User: The target is a bacterial PIN domain-containing protein: MKFLLDTQAFLWFVLNDRLLSQVACDLIVDPLNDILLSPASYWEIAIKVSIGKYQIPGNFETWMEHQIQVNELEILPIKVAHAAAIVTLPFHHKDPFDRLLVAQALTEKIPIVSVDAVLDNYAVTRDW

The starting antibody Fv is: VH: EVTLKESGPALVKPTQTLTLTCTFSGFSLSAEGGDAGWIRQPPGKALEWLANIYWNDDKYYNPSLKNRLTISKDTSKNQVVLTMTNMDPVDTATYYCARLNSRLMDVWGQGTMVTVSS VL: DIQMTQSPSSLSASVGDRVTITCLASEDVDFELAWYQQKPGKAPKLLIYAAHTLESGVPSRFSGSGSGTDYTLTISSLQPEDFATYYCQQFDWDTSTFGGGTKVEIK

This is the structural model for those sequences.
Amino acid sequence: MKFLLDTQAFLWFVLNDRLLSQVACDLIVDPLNDILLSPASYWEIAIKVSIGKYQIPGNFETWMEHQIQVNELEILPIKVAHAAAIVTLPFHHKDPFDRLLVAQALTEKIPIVSVDAVLDNYAVTRDW
Amino acid sequence: EVTLKESGPALVKPTQTLTLTCTFSGFSLSAEGGDAGWIRQPPGKALEWLANIYWNDDKYYNPSLKNRLTISKDTSKNQVVLTMTNMDPVDTATYYCARLNSRLMDVWGQGTMVTVSS
Amino acid sequence: DIQMTQSPSSLSASVGDRVTITCLASEDVDFELAWYQQKPGKAPKLLIYAAHTLESGVPSRFSGSGSGTDYTLTISSLQPEDFATYYCQQFDWDTSTFGGGTKVEIK
């Protein structure tokens, strides 16, 4: 089954952070699931590293490619249809990264792994 | 069961250096995840974070107190040590240590009251 | 440096009341927010982490909500043992900031 990670779920997973729920952890490690990562997520992470909000070990490109490879994450490319879905997306969120993730999940009809209960106001399935 | 106990002087004179020790029981600071922090609370006032030390010896300090604080671990004694220089009466507070688990303070010591006066 | 503004600073309530406490961050904290309870003369106790996840052993009358900069702790039906001071805390990768606290007193 396919699941889209939000940025925070990805970070908490790769850092072995206690804040990741057991449900999320079980979904991500299940070999029967295809776990998707959006470019919006590693773009958001790169911005936060560049302004000193996040610290990651060593080179960002090497670290990110390593995490994608070892965790067998599939990249969900950003399509014009995903951007188009934002145009009419209700403003339950204002953060452009979160809005793009919701748009991708809605357009592709896949659940999102996220702690953010505000997502329940959209027609997306949220797992946490 | 994990417990923490703060120890140090109850009374310090202005300008002196305060040294506080936090002793862990039921948990090894040499283990991965051996993270700790210090927090203080002046009488009747809010909590104020002071410093964290992580298992890999990374150290972080409250920016407003950075020049006065030093945190260290002595894993052979299962202890975390906080040193604060140039004490002033405004530094009178209860000082707590805490275990960090993913930066969350999930176990706290009982606290030790430190009074700074002449 | 992140500022945490907690409101109200104090409130009076009766047993059985619904109590709501808010915490405003000066910038987005991305659910890296915790709530602590402190009774007089005692160390703080972790109640909620990841903005809405209850720590083990915490009664279900406590709940956390919010996102971005705005977070809320709710006690759905106040019990005698809930009269305490409550603190929010943000924790990023290298610093931590507590809110000013909210004292919940018996009416």

Expert: All structures and binding effects here are predicted, not measured, and may be mistaken.

User: Number each chain sequentially, with H: for heavy, L: for light and no prefix for the target. How would H:N101D change the interaction?

Expert: It is predicted to strengthen it, and this variant becomes the incumbent. H:N101, in CDR-H3, already rests against R18. Aspartate is almost the same size, so it keeps that contact while adding a salt bridge to the arginine, which probably explains the gain.

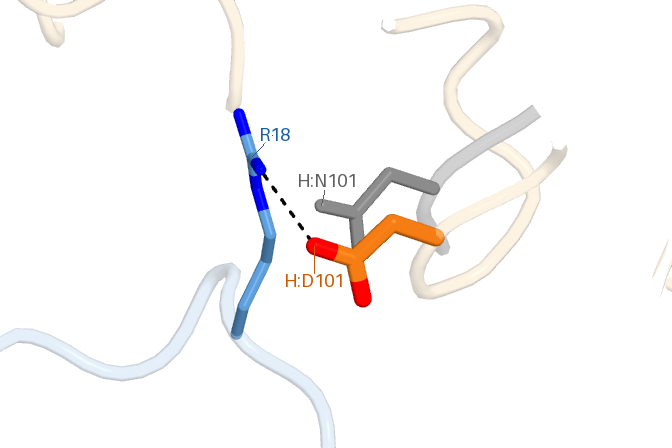
H:N101D beside R18, with the old side chain gray, the new one orange and target residues blue. Dashes in these pictures mark polar contacts in a single prediction; some don't hold up in repeat predictions, and the text doesn't count them.

User: Would H:D101E, L:F31D, L:E32G and L:D94Q together be a gain or a loss for binding?

Expert: A large predicted loss. The variant has no reliable placement, so only the old contacts offer clues. In CDR-L1, L:F31 lies against W12, V115 and D116, and L:E32 hydrogen-bonds to W12. Losing both side chains plausibly leaves W12 uncovered.

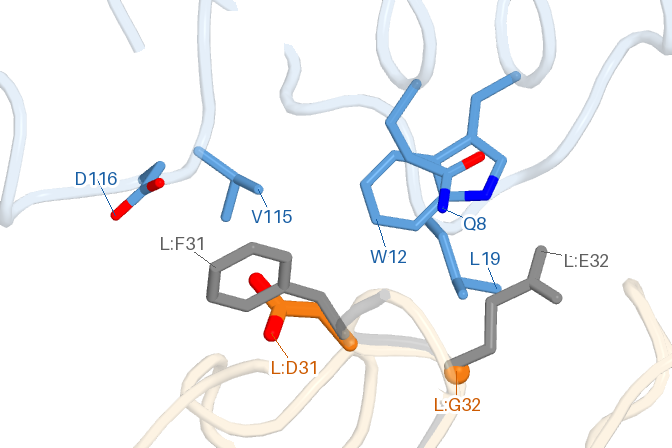
L:F31D and L:E32G laid onto the earlier design's pose, with Q8, W12, L19, V115 and D116.

User: Does combining H:L104R, H:D106S, L:E27M and L:D94N compromise recognition of the target?

Expert: Yes, predicted recognition is badly compromised, and the binding mode becomes uncertain. The swaps remove the acids that pair H:D106 with R18 and L:E27 with K53. They also put a positive charge where H:L104 touches R18 and L19. Any of these could contribute.

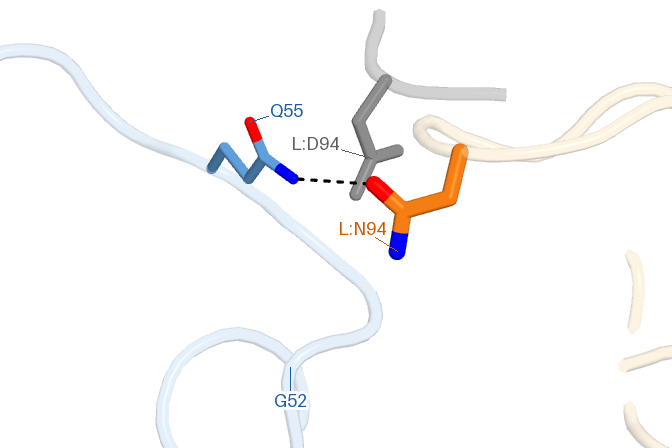
L:D94N with G52 and Q55.

User: Is the combination of H:D101N, H:L104I, L:E32A and L:F91L neutral as far as binding goes?

Expert: No, it is predicted to be highly detrimental, with no dependable structure. It gives up the H:D101 salt bridge and the L:E32 hydrogen bond, and reshapes H:L104 and L:F91, which both meet L19. The effects cannot be separated.

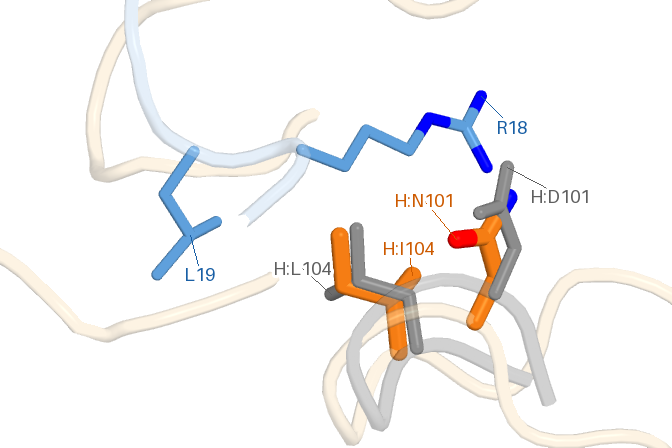
H:L104I and H:D101N near R18 and L19.

User: How would H:Y60K, H:S102G, L:E32Y and L:H52L change the interaction?

Expert: They are expected to strengthen it, and all four enter the incumbent. L:Y32 keeps the hydrogen bond to W12, adds one to Q8, reaches L19 and Y54, and removes a negative charge near D17. In CDR-L2, L:L52 meets V115 as histidine did, while H:K60 in CDR-H2 only grazes Q55, like the tyrosine before it. H:G102 loses serine's bond to the R18 backbone. The new tyrosine looks helpful, but this trial does not isolate it.

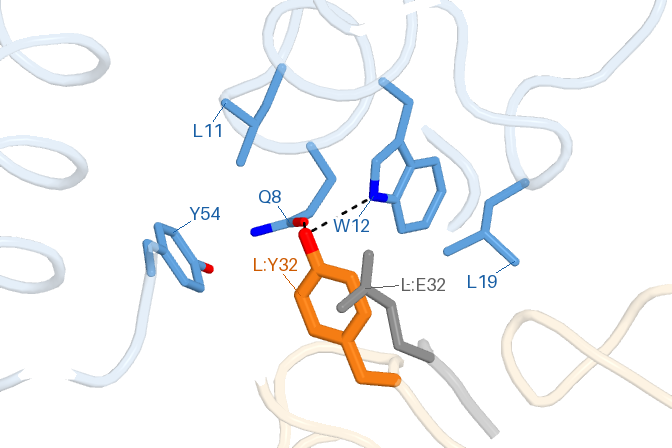
L:E32Y among Q8, L11, W12, L19 and Y54.

User: Would L:W93R be a gain or a loss?

Expert: A predicted loss, so the incumbent stays. This CDR-L3 tryptophan spreads across L15, K53, Y54 and Q55. Arginine retains only K53, whose positive charge probably repels it here. The L:E27 salt bridge to K53 and the L:Y32 contact with Y54 also disappear.

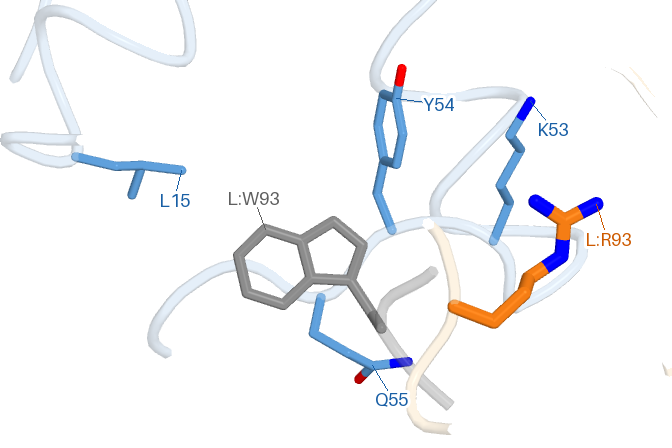
L:W93R with L15, K53, Y54 and Q55.

User: Do L:F31Y, L:Y32S, L:D92E and L:W93F compromise recognition?

Expert: Yes, severely in the prediction, which finds no convincing arrangement. Serine is probably too short to reproduce the bonds from L:Y32 to Q8 and W12, and phenylalanine offers less surface than L:W93. The other swaps may add to the damage.

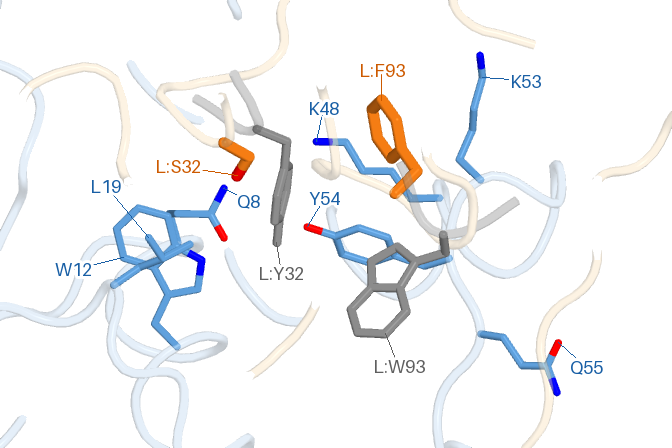
L:W93F and L:Y32S with Q8, W12, L19, K48, K53, Y54 and Q55.

User: Is L:Y32F a neutral change?

Expert: No, it is computed to be strongly detrimental, and the antibody cannot be placed with confidence. Phenylalanine keeps the ring and lacks only the hydroxyl, the group that lets this side chain hydrogen-bond to Q8 and W12. That suggests the position needs a polar tip and that a ring alone is insufficient.

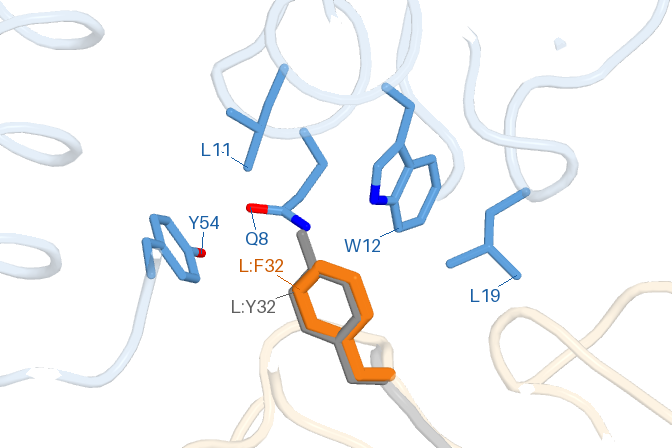
L:Y32F among Q8, L11, W12, L19 and Y54.

User: How would H:D58Y, H:D101W, H:R103I and L:D28N change the interaction?

Expert: They would greatly weaken predicted binding, leaving the geometry unresolved. H:D58 hydrogen-bonds to Q55 and H:D101 pairs with R18, and both become bulky aromatics. H:R103 only brushes D17 in the incumbent. Any relief from removing the L:D28 charge near D95 appears to be outweighed.

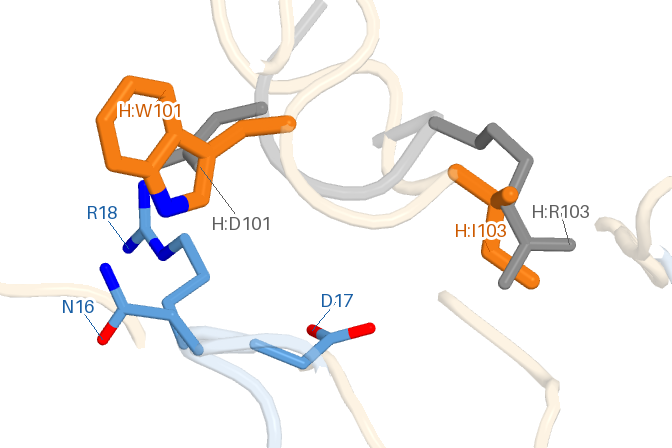
H:D101W and H:R103I beside N16, D17 and R18.

User: Would H:D101T, L:D28W, L:F31L and L:W93L be a gain or a loss?

Expert: A large computed loss, without a trustworthy complex to inspect. Threonine cannot form the H:D101 salt bridge to R18. The leucines may also be poor substitutes for the flat rings of L:F31 against V115 and D116, and L:W93 against L15 and the loop around Y54.

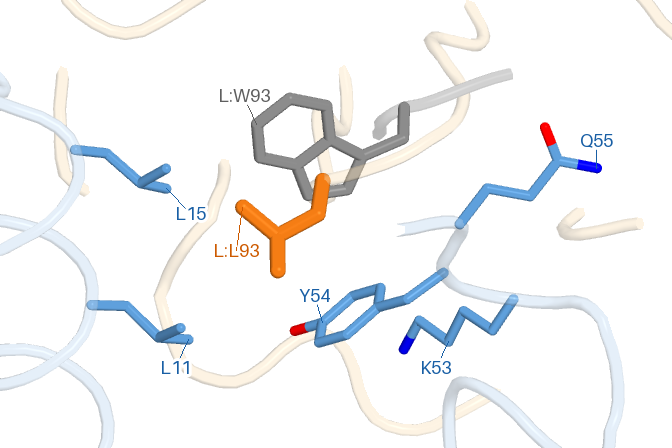
L:W93L with L11, L15, K53, Y54 and Q55.

User: Do H:L104I, H:M105F, L:F91E and L:W93F compromise recognition?

Expert: Yes, recognition is expected to fall sharply, and no clear binding mode emerges. L:F91E puts a charge where a ring meets the hydrophobic L19, which is likely costly. H:M105 has no consistent target contact, so its swap might act through loop shape.

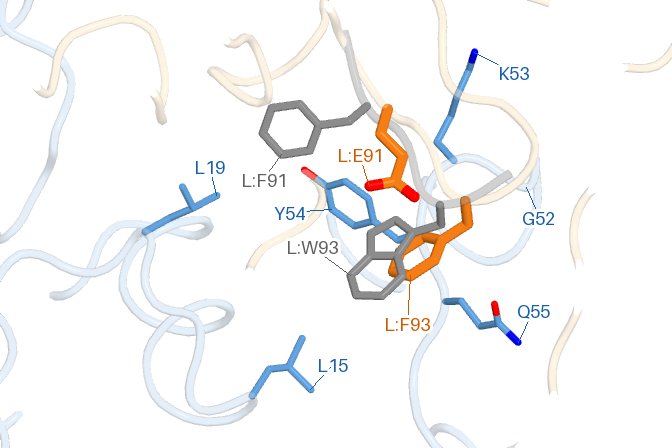
L:W93F and L:F91E with L15, L19, G52, K53, Y54 and Q55.

User: Is H:D106K neutral for binding?

Expert: No, it is predicted to be very detrimental. H:D106, in CDR-H3, forms a salt bridge with R18, and lysine probably turns that attraction into repulsion. L:Y32 also loses touch with Y54. New contacts from L:D30 to Q8 and Y54, and from L:D94 to Q55, do not compensate.

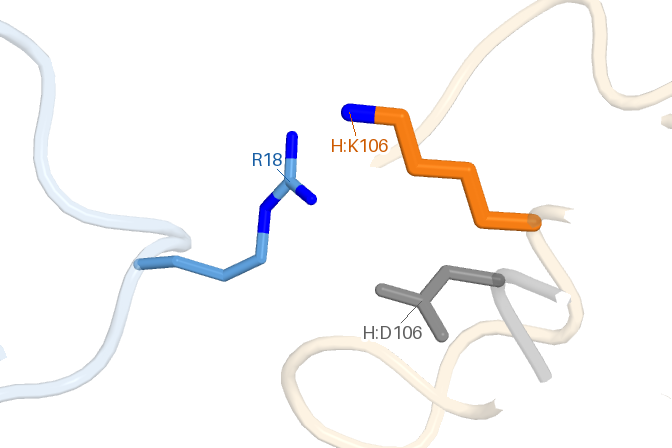
H:D106K beside R18.

User: How would H:D101W, H:G102H, L:Y49W and L:A50I change the interaction?

Expert: They are predicted to weaken it greatly. Framework residue L:Y49 lies against R18 and L19, and L:A50 against W12 and L19. Every swap adds bulk around this patch, and the H:D101 charge goes too. Crowding is plausible, though the structure is too uncertain to show it.

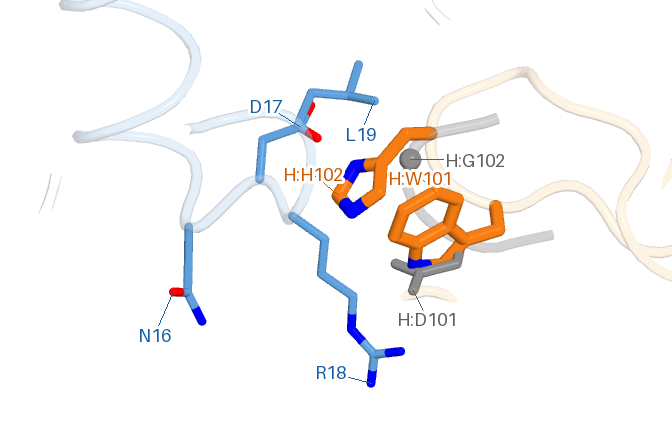
H:G102H and H:D101W near N16, D17, R18 and L19.

User: Would H:G102S, L:Y32E, L:W93R and L:D94T be a gain or a loss?

Expert: A predicted gain, making this the incumbent. H:S102 regains its bond to the R18 backbone. L:E32 still hydrogen-bonds to W12, though it gives up L19 and Y54 and returns an acid near D17. L:R93 now touches L15 and forms a salt bridge with D17, while L:T94 only skims G52, K53 and Q55. Elsewhere, H:K60 bonds to Q55, and L:D30 trades its links to K48 and Y54 for hydrogen bonds to Q8.

Since L:W93R alone is unfavorable, context evidently matters. Perhaps L:E32 helps draw the arginine away from K53 and toward D17, where it offsets the neighboring acids.

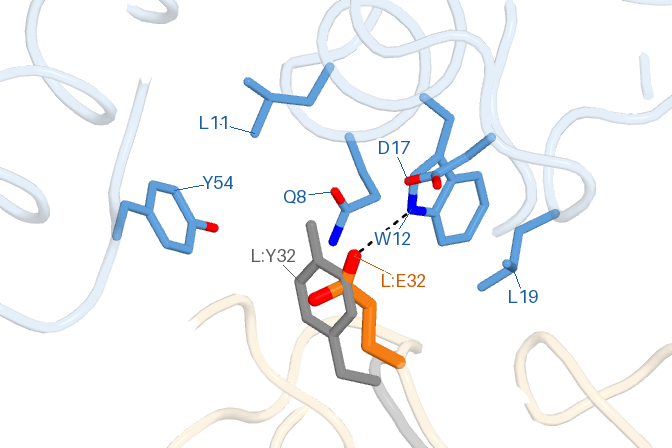
L:Y32E among Q8, L11, W12, D17, L19 and Y54.

User: Do H:K60F, L:F31G, L:L52S and L:F91V compromise recognition?

Expert: Yes, modelled recognition is heavily compromised. L:G31 scarcely reaches W12 and V115, L:S52 loses steady contact with V115, and L:V91 only brushes L19. H:F60 cannot keep the bond to Q55, and the links from L:D30 to Q8 and L:R93 to D17 vanish. Thinner hydrophobic packing is a likely contributor.

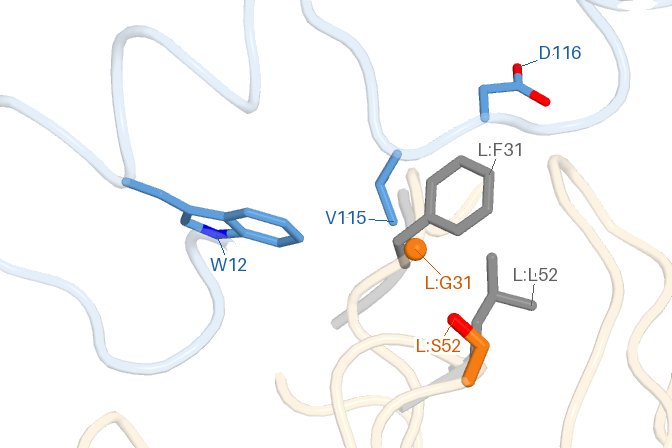
L:F31G and L:L52S with W12, V115 and D116.

User: Are H:K60E, L:F31W, L:E32G and L:Y49W neutral together?

Expert: No, they are expected to be highly detrimental, and the placement is unreliable. Glycine removes the L:E32 bond to W12, and the tryptophans may be too large for the spaces at L:F31 and L:Y49. H:K60E could also disturb the bond to Q55.

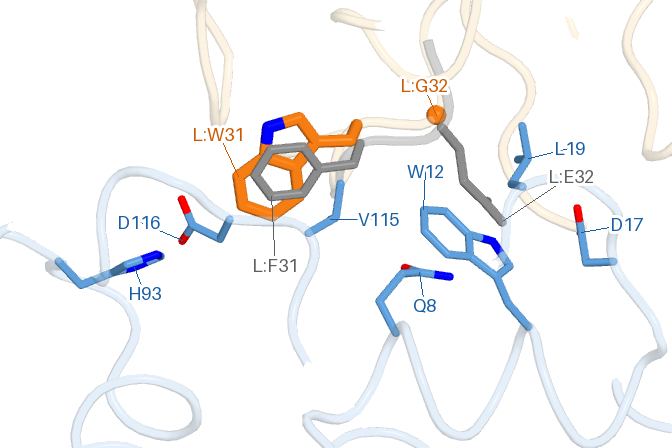
L:F31W and L:E32G with target residues Q8, W12, D17, L19, H93, V115 and D116.

User: How would H:D58N, H:K60Y, L:F31H and L:R93W change the interaction?

Expert: They would weaken predicted binding. L:W93 gains Y54 and Q55 but forfeits the D17 salt bridge, and L:H31 keeps V115 and D116 but loses W12. L:D30 also loosens its hold on Q8. These losses seem to outweigh a new bond from L:S67 to D116. H:Y60 preserves the bond to Q55, which H:N58 only grazes.

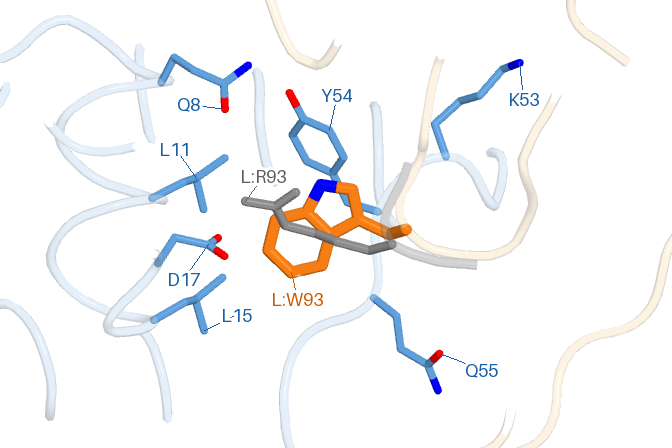
L:R93W with Q8, L11, L15, D17, K53, Y54 and Q55.

User: Which design is best overall?

Expert: The incumbent from trial 14: VH: EVTLKESGPALVKPTQTLTLTCTFSGFSLSAEGGDAGWIRQPPGKALEWLANIYWNDDKKYNPSLKNRLTISKDTSKNQVVLTMTNMDPVDTATYYCARLDSRLMDVWGQGTMVTVSS VL: DIQMTQSPSSLSASVGDRVTITCLASEDVDFELAWYQQKPGKAPKLLIYAALTLESGVPSRFSGSGSGTDYTLTISSLQPEDFATYYCQQFDRTTSTFGGGTKVEIK

It differs from the start by H:Y60K, H:N101D, L:H52L, L:W93R and L:D94T. It ranks far above the start in the predictions, with moderate confidence in its interface.

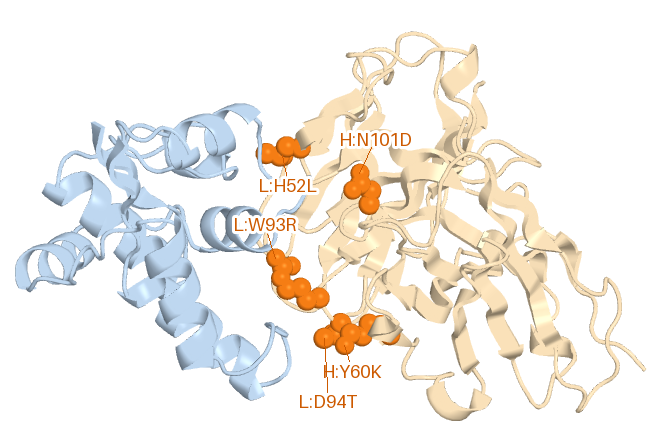
The whole final complex, with the target pale blue, the binder pale orange and side chains that differ from the start as orange spheres.

User: What does this target want from a binder?

Expert: The predictions favor acids around R18. Single swaps support aspartate at H:101 and H:106, and L:E55 pairs with the same arginine. At L:32 they favor a side chain that can reach W12 and hydrogen-bond to it, either glutamate or tyrosine.

Combined swaps give less direct support for keeping L:F31 over W12, V115 and D116, L:L52 against V115, and H:L104, L:Y49, L:A50 and L:F91 around L19. L:93 depends on its surroundings: tryptophan is preferred alongside L:Y32, while the best design pairs L:E32 with an arginine that reaches D17.

The predictions most clearly disfavor lysine at H:106 and phenylalanine at L:32. More tentatively, they argue against replacing L:F31, adding bulk around R18 and L19, or making L:91 smaller or charged.